The target is an HTH araC/xylS-type domain-containing protein from Bacteroidota, possibly just one domain of it.

Target sequence: MNLYNDKILQLQKDIYSKQYLLEQMIRSKKFMDEHFAEKIQLGEISKSANLSKFHFVRLFKKHYGVTPNQYLIEKRVLEAKKLLASGKSVFESCADVGFESASTFSGLFKKITGVAPADYYSKKATLKK

Starting minibinder sequence: SLEFPYNFRFLDVNRQRLKEAVAGARSREEKLRRLKEALREIAREKGPEAAVEPSPLSELILDHAARDFLERIEYD

Folding the sequences together gives this model.
Amino acid sequence: MNLYNDKILQLQKDIYSKQYLLEQMIRSKKFMDEHFAEKIQLGEISKSANLSKFHFVRLFKKHYGVTPNQYLIEKRVLEAKKLLASGKSVFESCADVGFESASTFSGLFKKITGVAPADYYSKKATLKK
Amino acid sequence: SLEFPYNFRFLDVNRQRLKEAVAGARSREEKLRRLKEALREIAREKGPEAAVEPSPLSELILDHAARDFLERIEYD
Repeated sequence: MNLYNDKILQLQKDIYSKQYLLEQMIRSKKFMDEHFAEKIQLGEISKSANLSKFHFVRLFKKHYGVTPNQYLIEKRVLEAKKLLASGKSVFESCADVGFESASTFSGLFKKITGVAPADYYSKKATLKK
Repeated sequence: SLEFPYNFRFLDVNRQRLKEAVAGARSREEKLRRLKEALREIAREKGPEAAVEPSPLSELILDHAARDFLERIEYD
């Protein structure tokens, strides 16, 4: 039964302007861009915006095309690419961008970039040709 | 339902035109300037419902959308 949650969601739509909600989506993405290597609590972000976690995730995905968690993964992989290109090891890069599991990191990195982290270190300079 | 200006779909539908707008730009600042102008122009063309009134918030939205787009195409 979600009657209570339905009432809360309807009150949020009745109270909040479109501009407020959009500003909260932008602020949330900026926060994740600045803190991507930390453990991010989506519940705390949504609470600071006076939104349920469910409503926050839905609005974020509607605006940015991916869920907040997927965005965080992609941001971490992007930053890991920069670290690997600068000469950091796979292990250091994984830890520095906030992944707790090297196997999870390697799998997601390969899924997003097409190559394993161990093979990336100079691939960007080669691929630019 | 609620639709935000310069969202993912807007950027994706206009991807080629936005990429062309930054062609030949020599700095990131110039690319961002050209992207913001292109985004305003495209929104104006889609009619009054897509138009975004000038304000500090609309400038923040526009700047954020331009930076988001530029980061996405650097990934291509």

Every structure here, and every verdict on whether a mutation strengthens, weakens or maintains binding, is computed rather than measured.

What happens when L60E and Y75E put two glutamates into the binder's third helix? The pair is predicted to be harmful, so the starting design remains the reference, the design to beat. There, Leu60 rests against the target's Ile26, and Tyr75 against its Leu78 and Lys81. The variant cannot be placed reliably on the target. Glutamate is probably a poor partner for these nonpolar surfaces, but the round does not separate the two mutations.

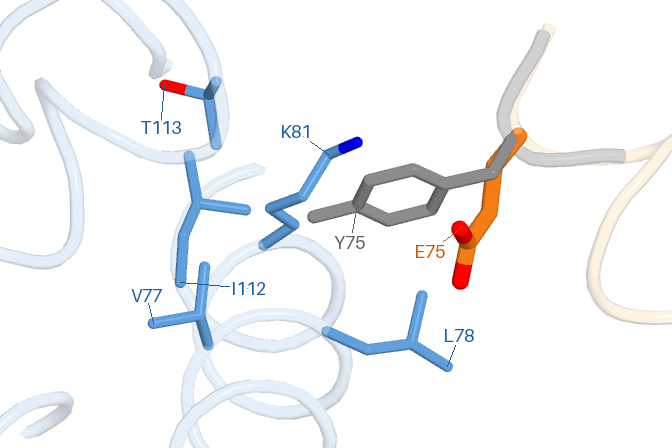
Y75E, with the variant laid onto the earlier pose, shows the old side chain in gray, the new one in orange, and target residues including Leu78 and Lys81 in blue. Each close-up shows one of several predicted models, with close polar atoms joined by dashes; some don't hold up in repeat predictions, and the text doesn't count them.

Does it matter if A25G removes a methyl group from a binder loop? The mutation is predicted to be harmless, and the reference stays as it is. Neither alanine nor glycine keeps a steady contact with the target, so the interface has little to gain or lose directly.

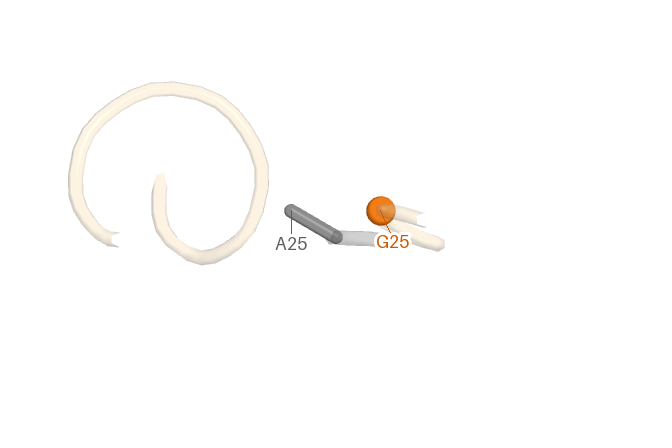
A25G is shown with no target residue close enough to draw.

How does the binder fare with a positive charge in its third helix, from L60R? Predicted affinity is about the same, and the mutation is not kept. Leucine's packing on the target's Ile26 gives way to a salt bridge between arginine and the target's Glu23. The charge pair may be worth roughly as much as the nonpolar contact it replaces.

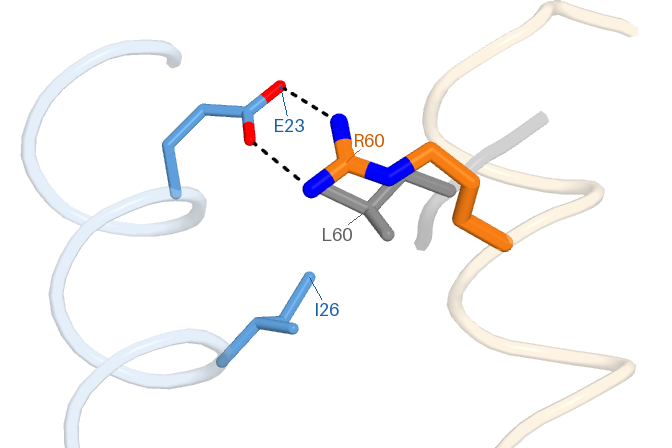
L60R is shown beside target Glu23 and Ile26.

What if H64W enlarges one side chain of the third helix while Y75Q takes the ring from another? The result is a predicted loss. In the reference, His64 lies against the target's Ile26 and Tyr75 covers its Leu78 and Lys81, whereas the variant yields no trustworthy arrangement. Both pairs that have lost so far remove Tyr75, which suggests that its ring matters, although the bulky tryptophan could also be responsible.

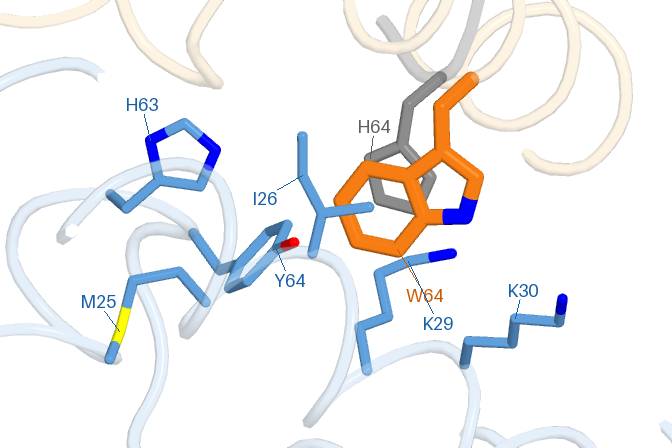
H64W is shown among target residues including Ile26, Lys29 and Tyr64.

What does trimming the binder's Leu60 with L60A do? It is predicted to be harmless, and the reference is unchanged. Alanine no longer reaches the target's Ile26, while the binder's His64 picks up a hydrogen bond to target Lys29. Since both alanine and arginine can stand in for it, the leucine seems to contribute little that cannot be replaced.

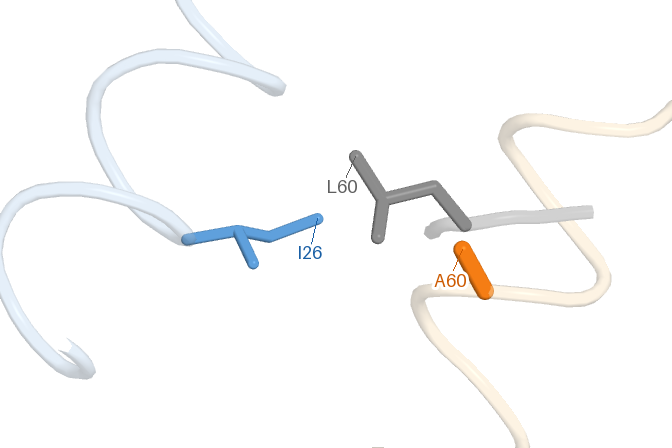
L60A is shown next to target Ile26.

How does an acid in the middle of the third helix, from H64D, affect the design? Predicted affinity is higher, and this variant becomes the reference. Histidine packs on the target's Ile26. Aspartate keeps that contact, lies against target Lys29 and forms a salt bridge with it, and hydrogen bonds to target Tyr64. The likely advantage is that a short carboxylate suits both the lysine's charge and the tyrosine's hydroxyl without giving up the packing.

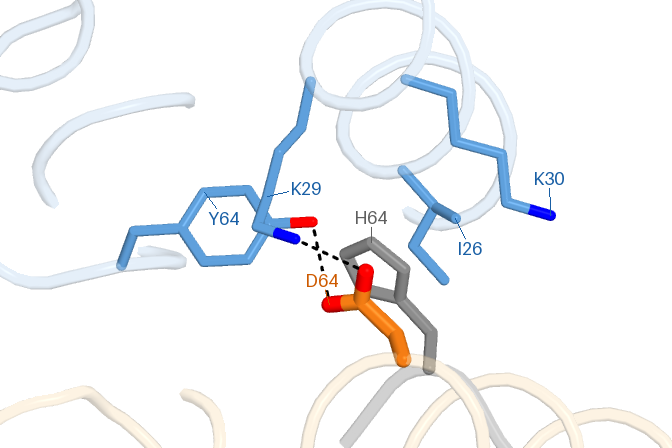
H64D is shown with target Ile26, Lys29, Lys30 and Tyr64.

What follows when E74P places a proline near the end of the third helix? A predicted loss follows, and Glu74 stays. Neither residue holds a steady target contact, but the neighboring Tyr75 loses a backbone hydrogen bond to the target's Tyr120, even as binder Leu60 gains packing on target Glu23. Proline lacks the amide hydrogen that a helix needs, so it may distort the turn that presents Tyr75.

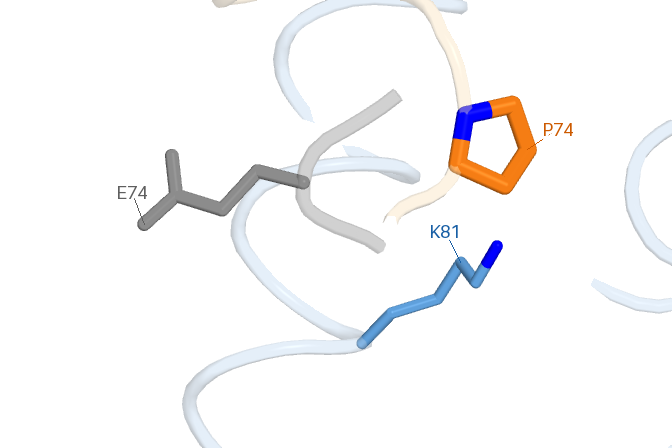
E74P is shown near target Lys81, with the old binder laid onto the new pose.

What is the effect of an aromatic ring at the binder's C terminus, from D76Y? It is predicted to be harmful. Asp76 only grazes the target's Lys81, and tyrosine finds no lasting partner. Nearby, binder Arg72 gains a salt bridge to target Glu74, and Tyr75 takes over from Glu71 in packing on target Leu78. Tyr75 also loses its backbone hydrogen bond to target Lys81 and its packing on Lys82. The end of the helix apparently settles less favorably.

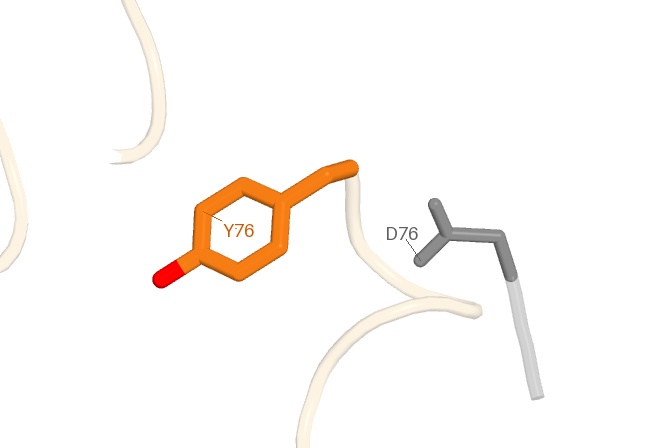
D76Y is shown with the old binder laid onto the new pose and no target residue within drawing range.

How do D64S and E71P, both in the third helix, work out together? They bring a large predicted loss. In the reference, Asp64 engages the target's Ile26, Lys29 and Tyr64, while Glu71 forms salt bridges with its Lys75 and Lys82 and leans on Leu78. No dependable pose emerges for the variant. Removing both acids and putting proline inside the helix could each be costly, and their shares cannot be told apart here.

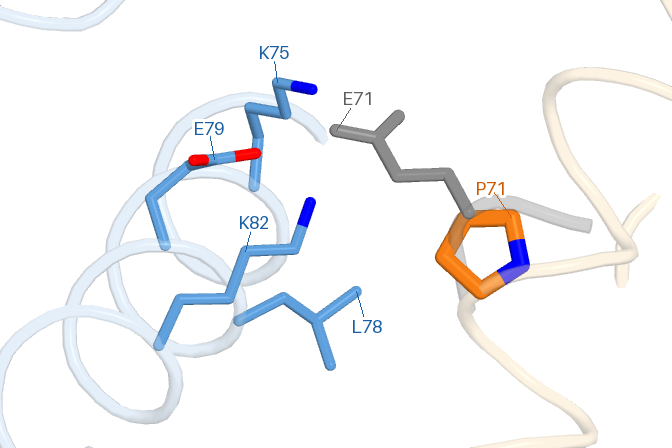
E71P is shown with target Lys75, Leu78, Glu79 and Lys82.

What happens when the loop mutation A25G and the helix mutation L60R return together, now alongside Asp64? The combination is predicted to be helpful, and both enter the reference. The contacts do not explain why. Binder position 25 still has no steady partner, and Arg60 merely brushes the target's Ile26, much as leucine brushes Glu23 and Ile26. Asp64 even loses its hydrogen bond to target Tyr64, and Tyr75 its contact with target Ala85. Each mutation is neutral alone in the starting design, so neither can take the credit.

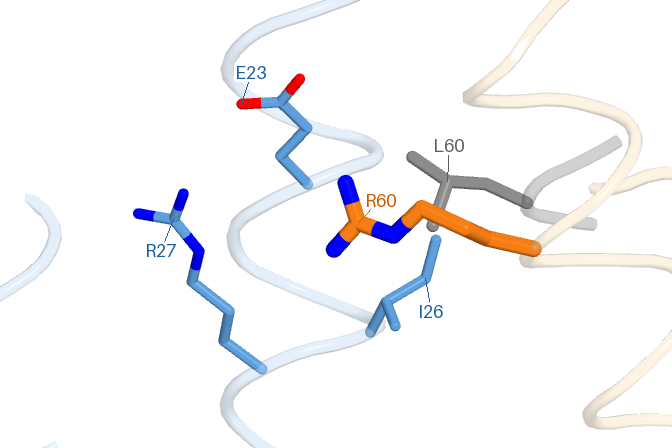
L60R is shown with target Glu23, Ile26 and Arg27.

Does reversing a charge in the first helix with E20R change anything? Predicted affinity holds level, and Glu20 is retained. Neither side chain engages the target steadily. Elsewhere, binder Arg60 gains a salt bridge to target Glu23 and binder Leu2 slips off target Leu22, shifts that may be minor or may cancel.

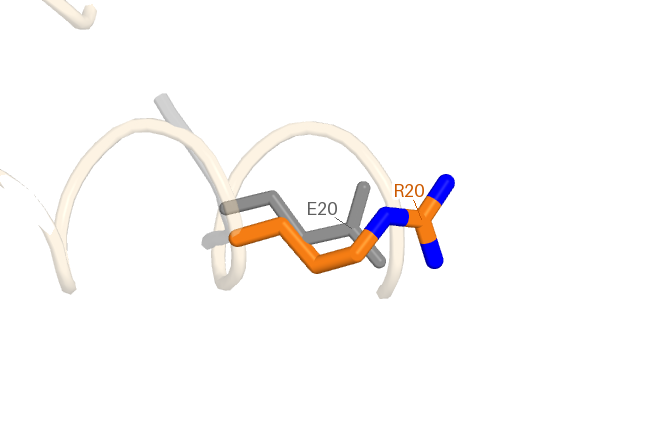
E20R is shown without target residues, as none lies close enough.

What comes of F4L, which swaps a ring for a branched side chain in the binder's N-terminal loop? The swap is predicted to be harmless, and it is not adopted. Phe4 sits against the target's Leu22, Ile26 and His63, while leucine touches Leu22, His63 and Tyr64. Binder Leu2 again leaves target Leu22. This patch seems to accept nonpolar bulk without requiring an aromatic ring.

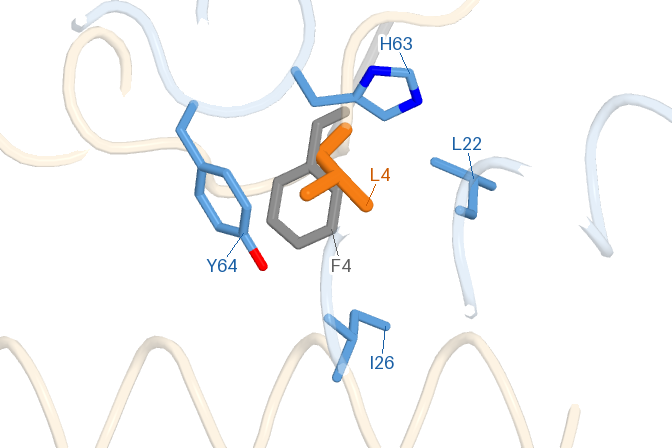
F4L is shown with target Leu22, Ile26, His63 and Tyr64.

How does the third helix respond to a small, uncharged residue from E71S? Predicted affinity is lower. Glu71 packs on the target's Leu78 and Lys82 and forms a salt bridge with that lysine, though it sits near the like charge of target Glu79. Serine offers only a hydrogen bond to Lys82. Binder Tyr75 gains contact with target Ala85, while binder Phe8 loses its backbone hydrogen bond with target Tyr64. Glutamate's reach and charge appear to outweigh any repulsion.

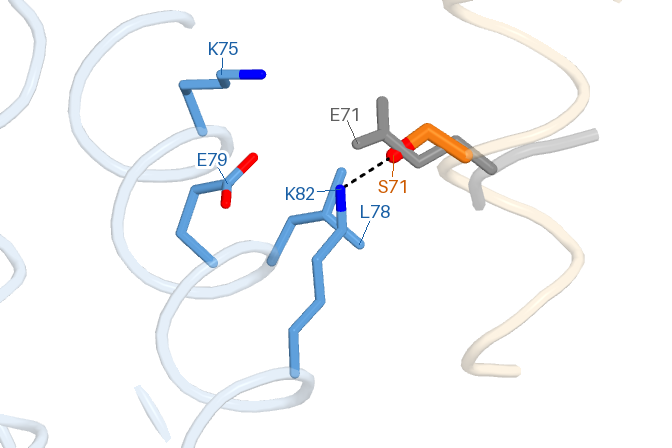
E71S is shown facing target Lys75, Leu78, Glu79 and Lys82.

What does a much larger side chain near the binder's N terminus, from L2W, do? It leaves predicted affinity essentially unchanged, so the reference keeps Leu2. Both residues lie against the target's Lys18 and Leu21, but tryptophan trades Leu22 for Leu59 and Lys62. The loop may be adaptable enough to house the ring without profiting from it.

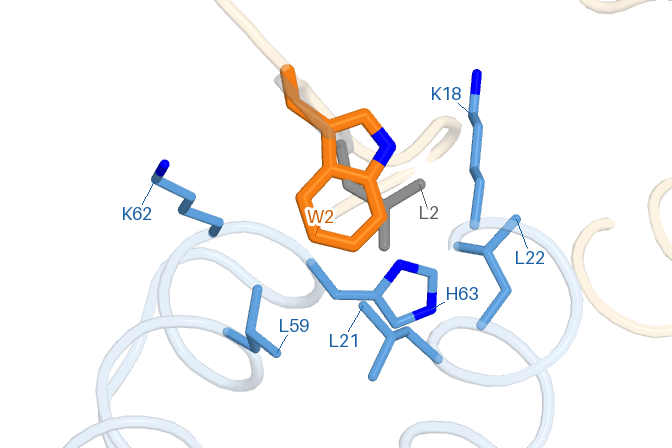
L2W is shown among target residues including Lys18, Leu21, Leu59 and Lys62.

What if F10M replaces a ring in the first helix with a flexible side chain? This gives a predicted gain, and Met10 joins the reference. Neither phenylalanine nor methionine stays in contact with the target, so the contacts offer no explanation. An effect on the binder's own packing is possible, but that is a guess.

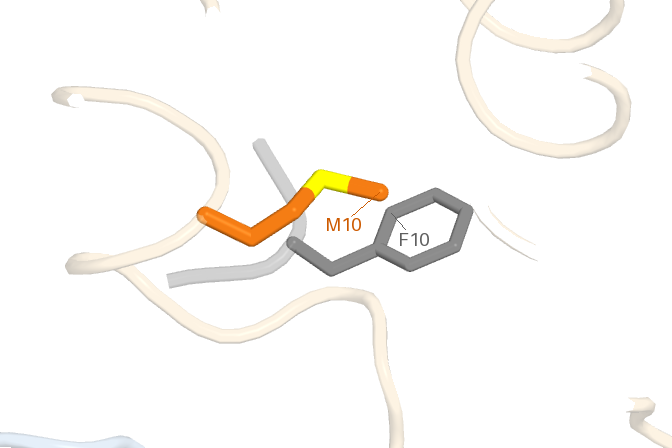
F10M is shown with no target residue near enough to appear.

How does extra nonpolar bulk in the third helix, from A65I, turn out? It is predicted to be helpful and is carried forward. Alanine has no steady target contact, whereas isoleucine reaches the target's Tyr64. The binder also gains a backbone hydrogen bond from Phe4 to target Lys62, and packing of Arg60 on target Ile26 and Ile61 on target His63. Its Leu2 lets go of target Leu21, Leu22 and Leu59. Isoleucine plausibly fills space beside the tyrosine ring and seats the helix more snugly.

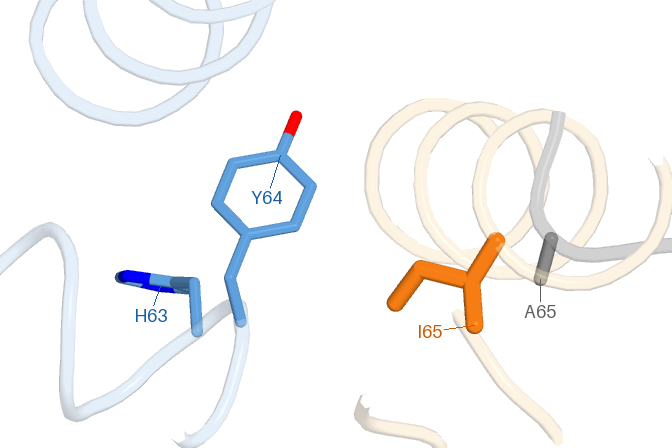
A65I is shown beside target His63 and Tyr64.

Does shortening an acid in the N-terminal loop with E3D make a difference? It does, and predicted affinity is lower. Glu3 packs against the target's Lys62, while aspartate forms a salt bridge with it. However, binder Phe4 loses its backbone hydrogen bond to that lysine, and Asn7 and Arg60 lose packing on target Gly65 and Ile26, respectively. New contacts of Phe4 with target Leu22 and Tyr75 with target Lys124 seem not to compensate. The shorter acid may make its salt bridge at the price of displacing the loop.

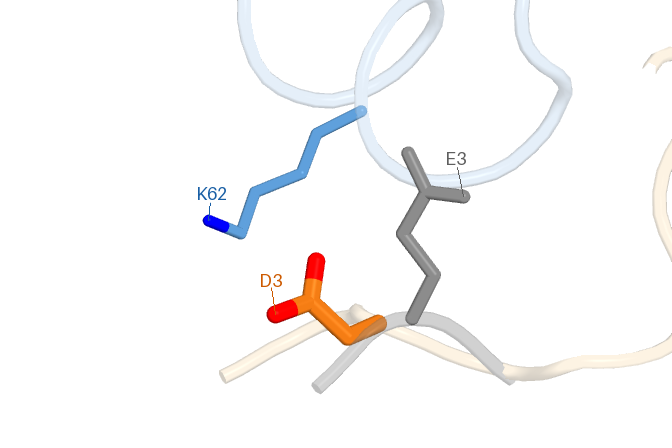
E3D is shown with target Lys62, with the old binder laid onto the new pose.

What results when L57Y and R72F put aromatic rings toward opposite ends of the third helix? Predicted affinity is far lower, and the reference stands. Tyr57 touches the same target residues as leucine, namely Gln19, Leu22 and Glu23. Phe72 keeps arginine's packing on target Leu78 but cannot reproduce its salt bridge to Glu74. That missing charge pair is a plausible cause, though crowding by the tyrosine cannot be excluded.

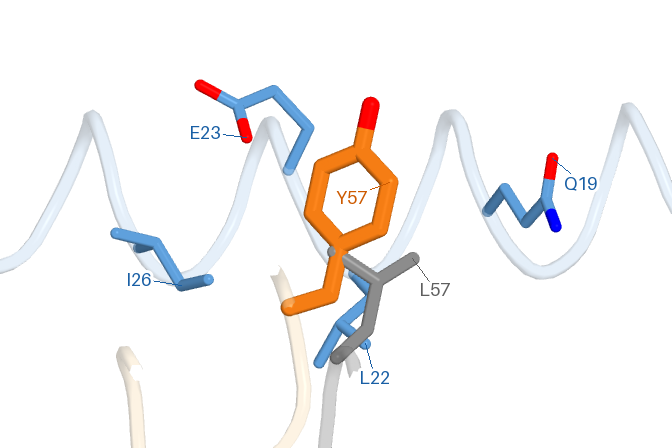
L57Y is shown with target Gln19, Leu22, Glu23 and Ile26.

The best design overall carries F10M, A25G, L60R, H64D and A65I. It shows a large predicted gain over the start, and its interface is modelled with confidence.

Final sequence: SLEFPYNFRMLDVNRQRLKEAVAGGRSREEKLRRLKEALREIAREKGPEAAVEPSPLSERILDDIARDFLERIEYD

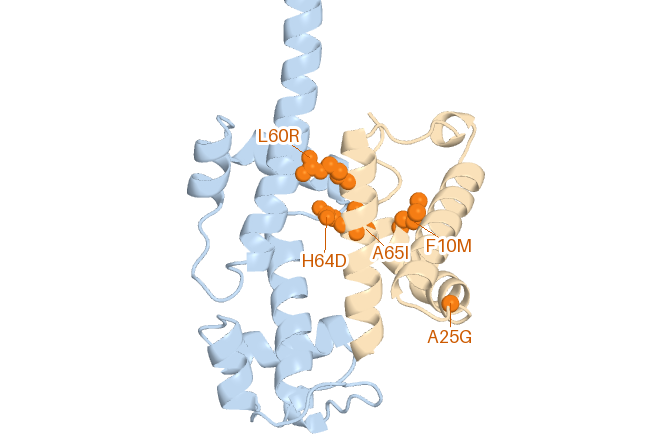
The whole final complex is shown with the target in pale blue, the binder in pale orange, and the side chains that differ from the start as orange spheres.

Against this target, the predictions favor a helix that combines nonpolar packing with matched charges. The binder's Leu57, Ile61 and Ile65 cover the target surface around Leu22, Ile26, His63 and Tyr64, with isoleucine preferred to alanine at position 65. Acids at binder positions 64 and 68 face the target's Lys29, and Asp68 holds the salt bridge in the final model. Further along, a long acid at 71 pairs with target Lys82, arginine at 72 pairs with target Glu74, and Tyr75 lies over target Leu78, Lys81 and Lys82. Arg72 and Tyr75 are replaced only in double mutants, so their individual importance is less certain. Binder position 60 is more tolerant, with arginine able to reach target Glu23.

Near the binder's N terminus, the predictions favor keeping the backbone hydrogen bonds from Phe4 and Phe8 to target Lys62 and Tyr64, with glutamate at position 3 and a nonpolar side chain at 4. Methionine at 10 is favored for reasons the contacts do not reveal. The predictions argue against proline in the third helix, a tyrosine at 76, and shortening Glu3 or Glu71, even when the replacement makes a new polar contact.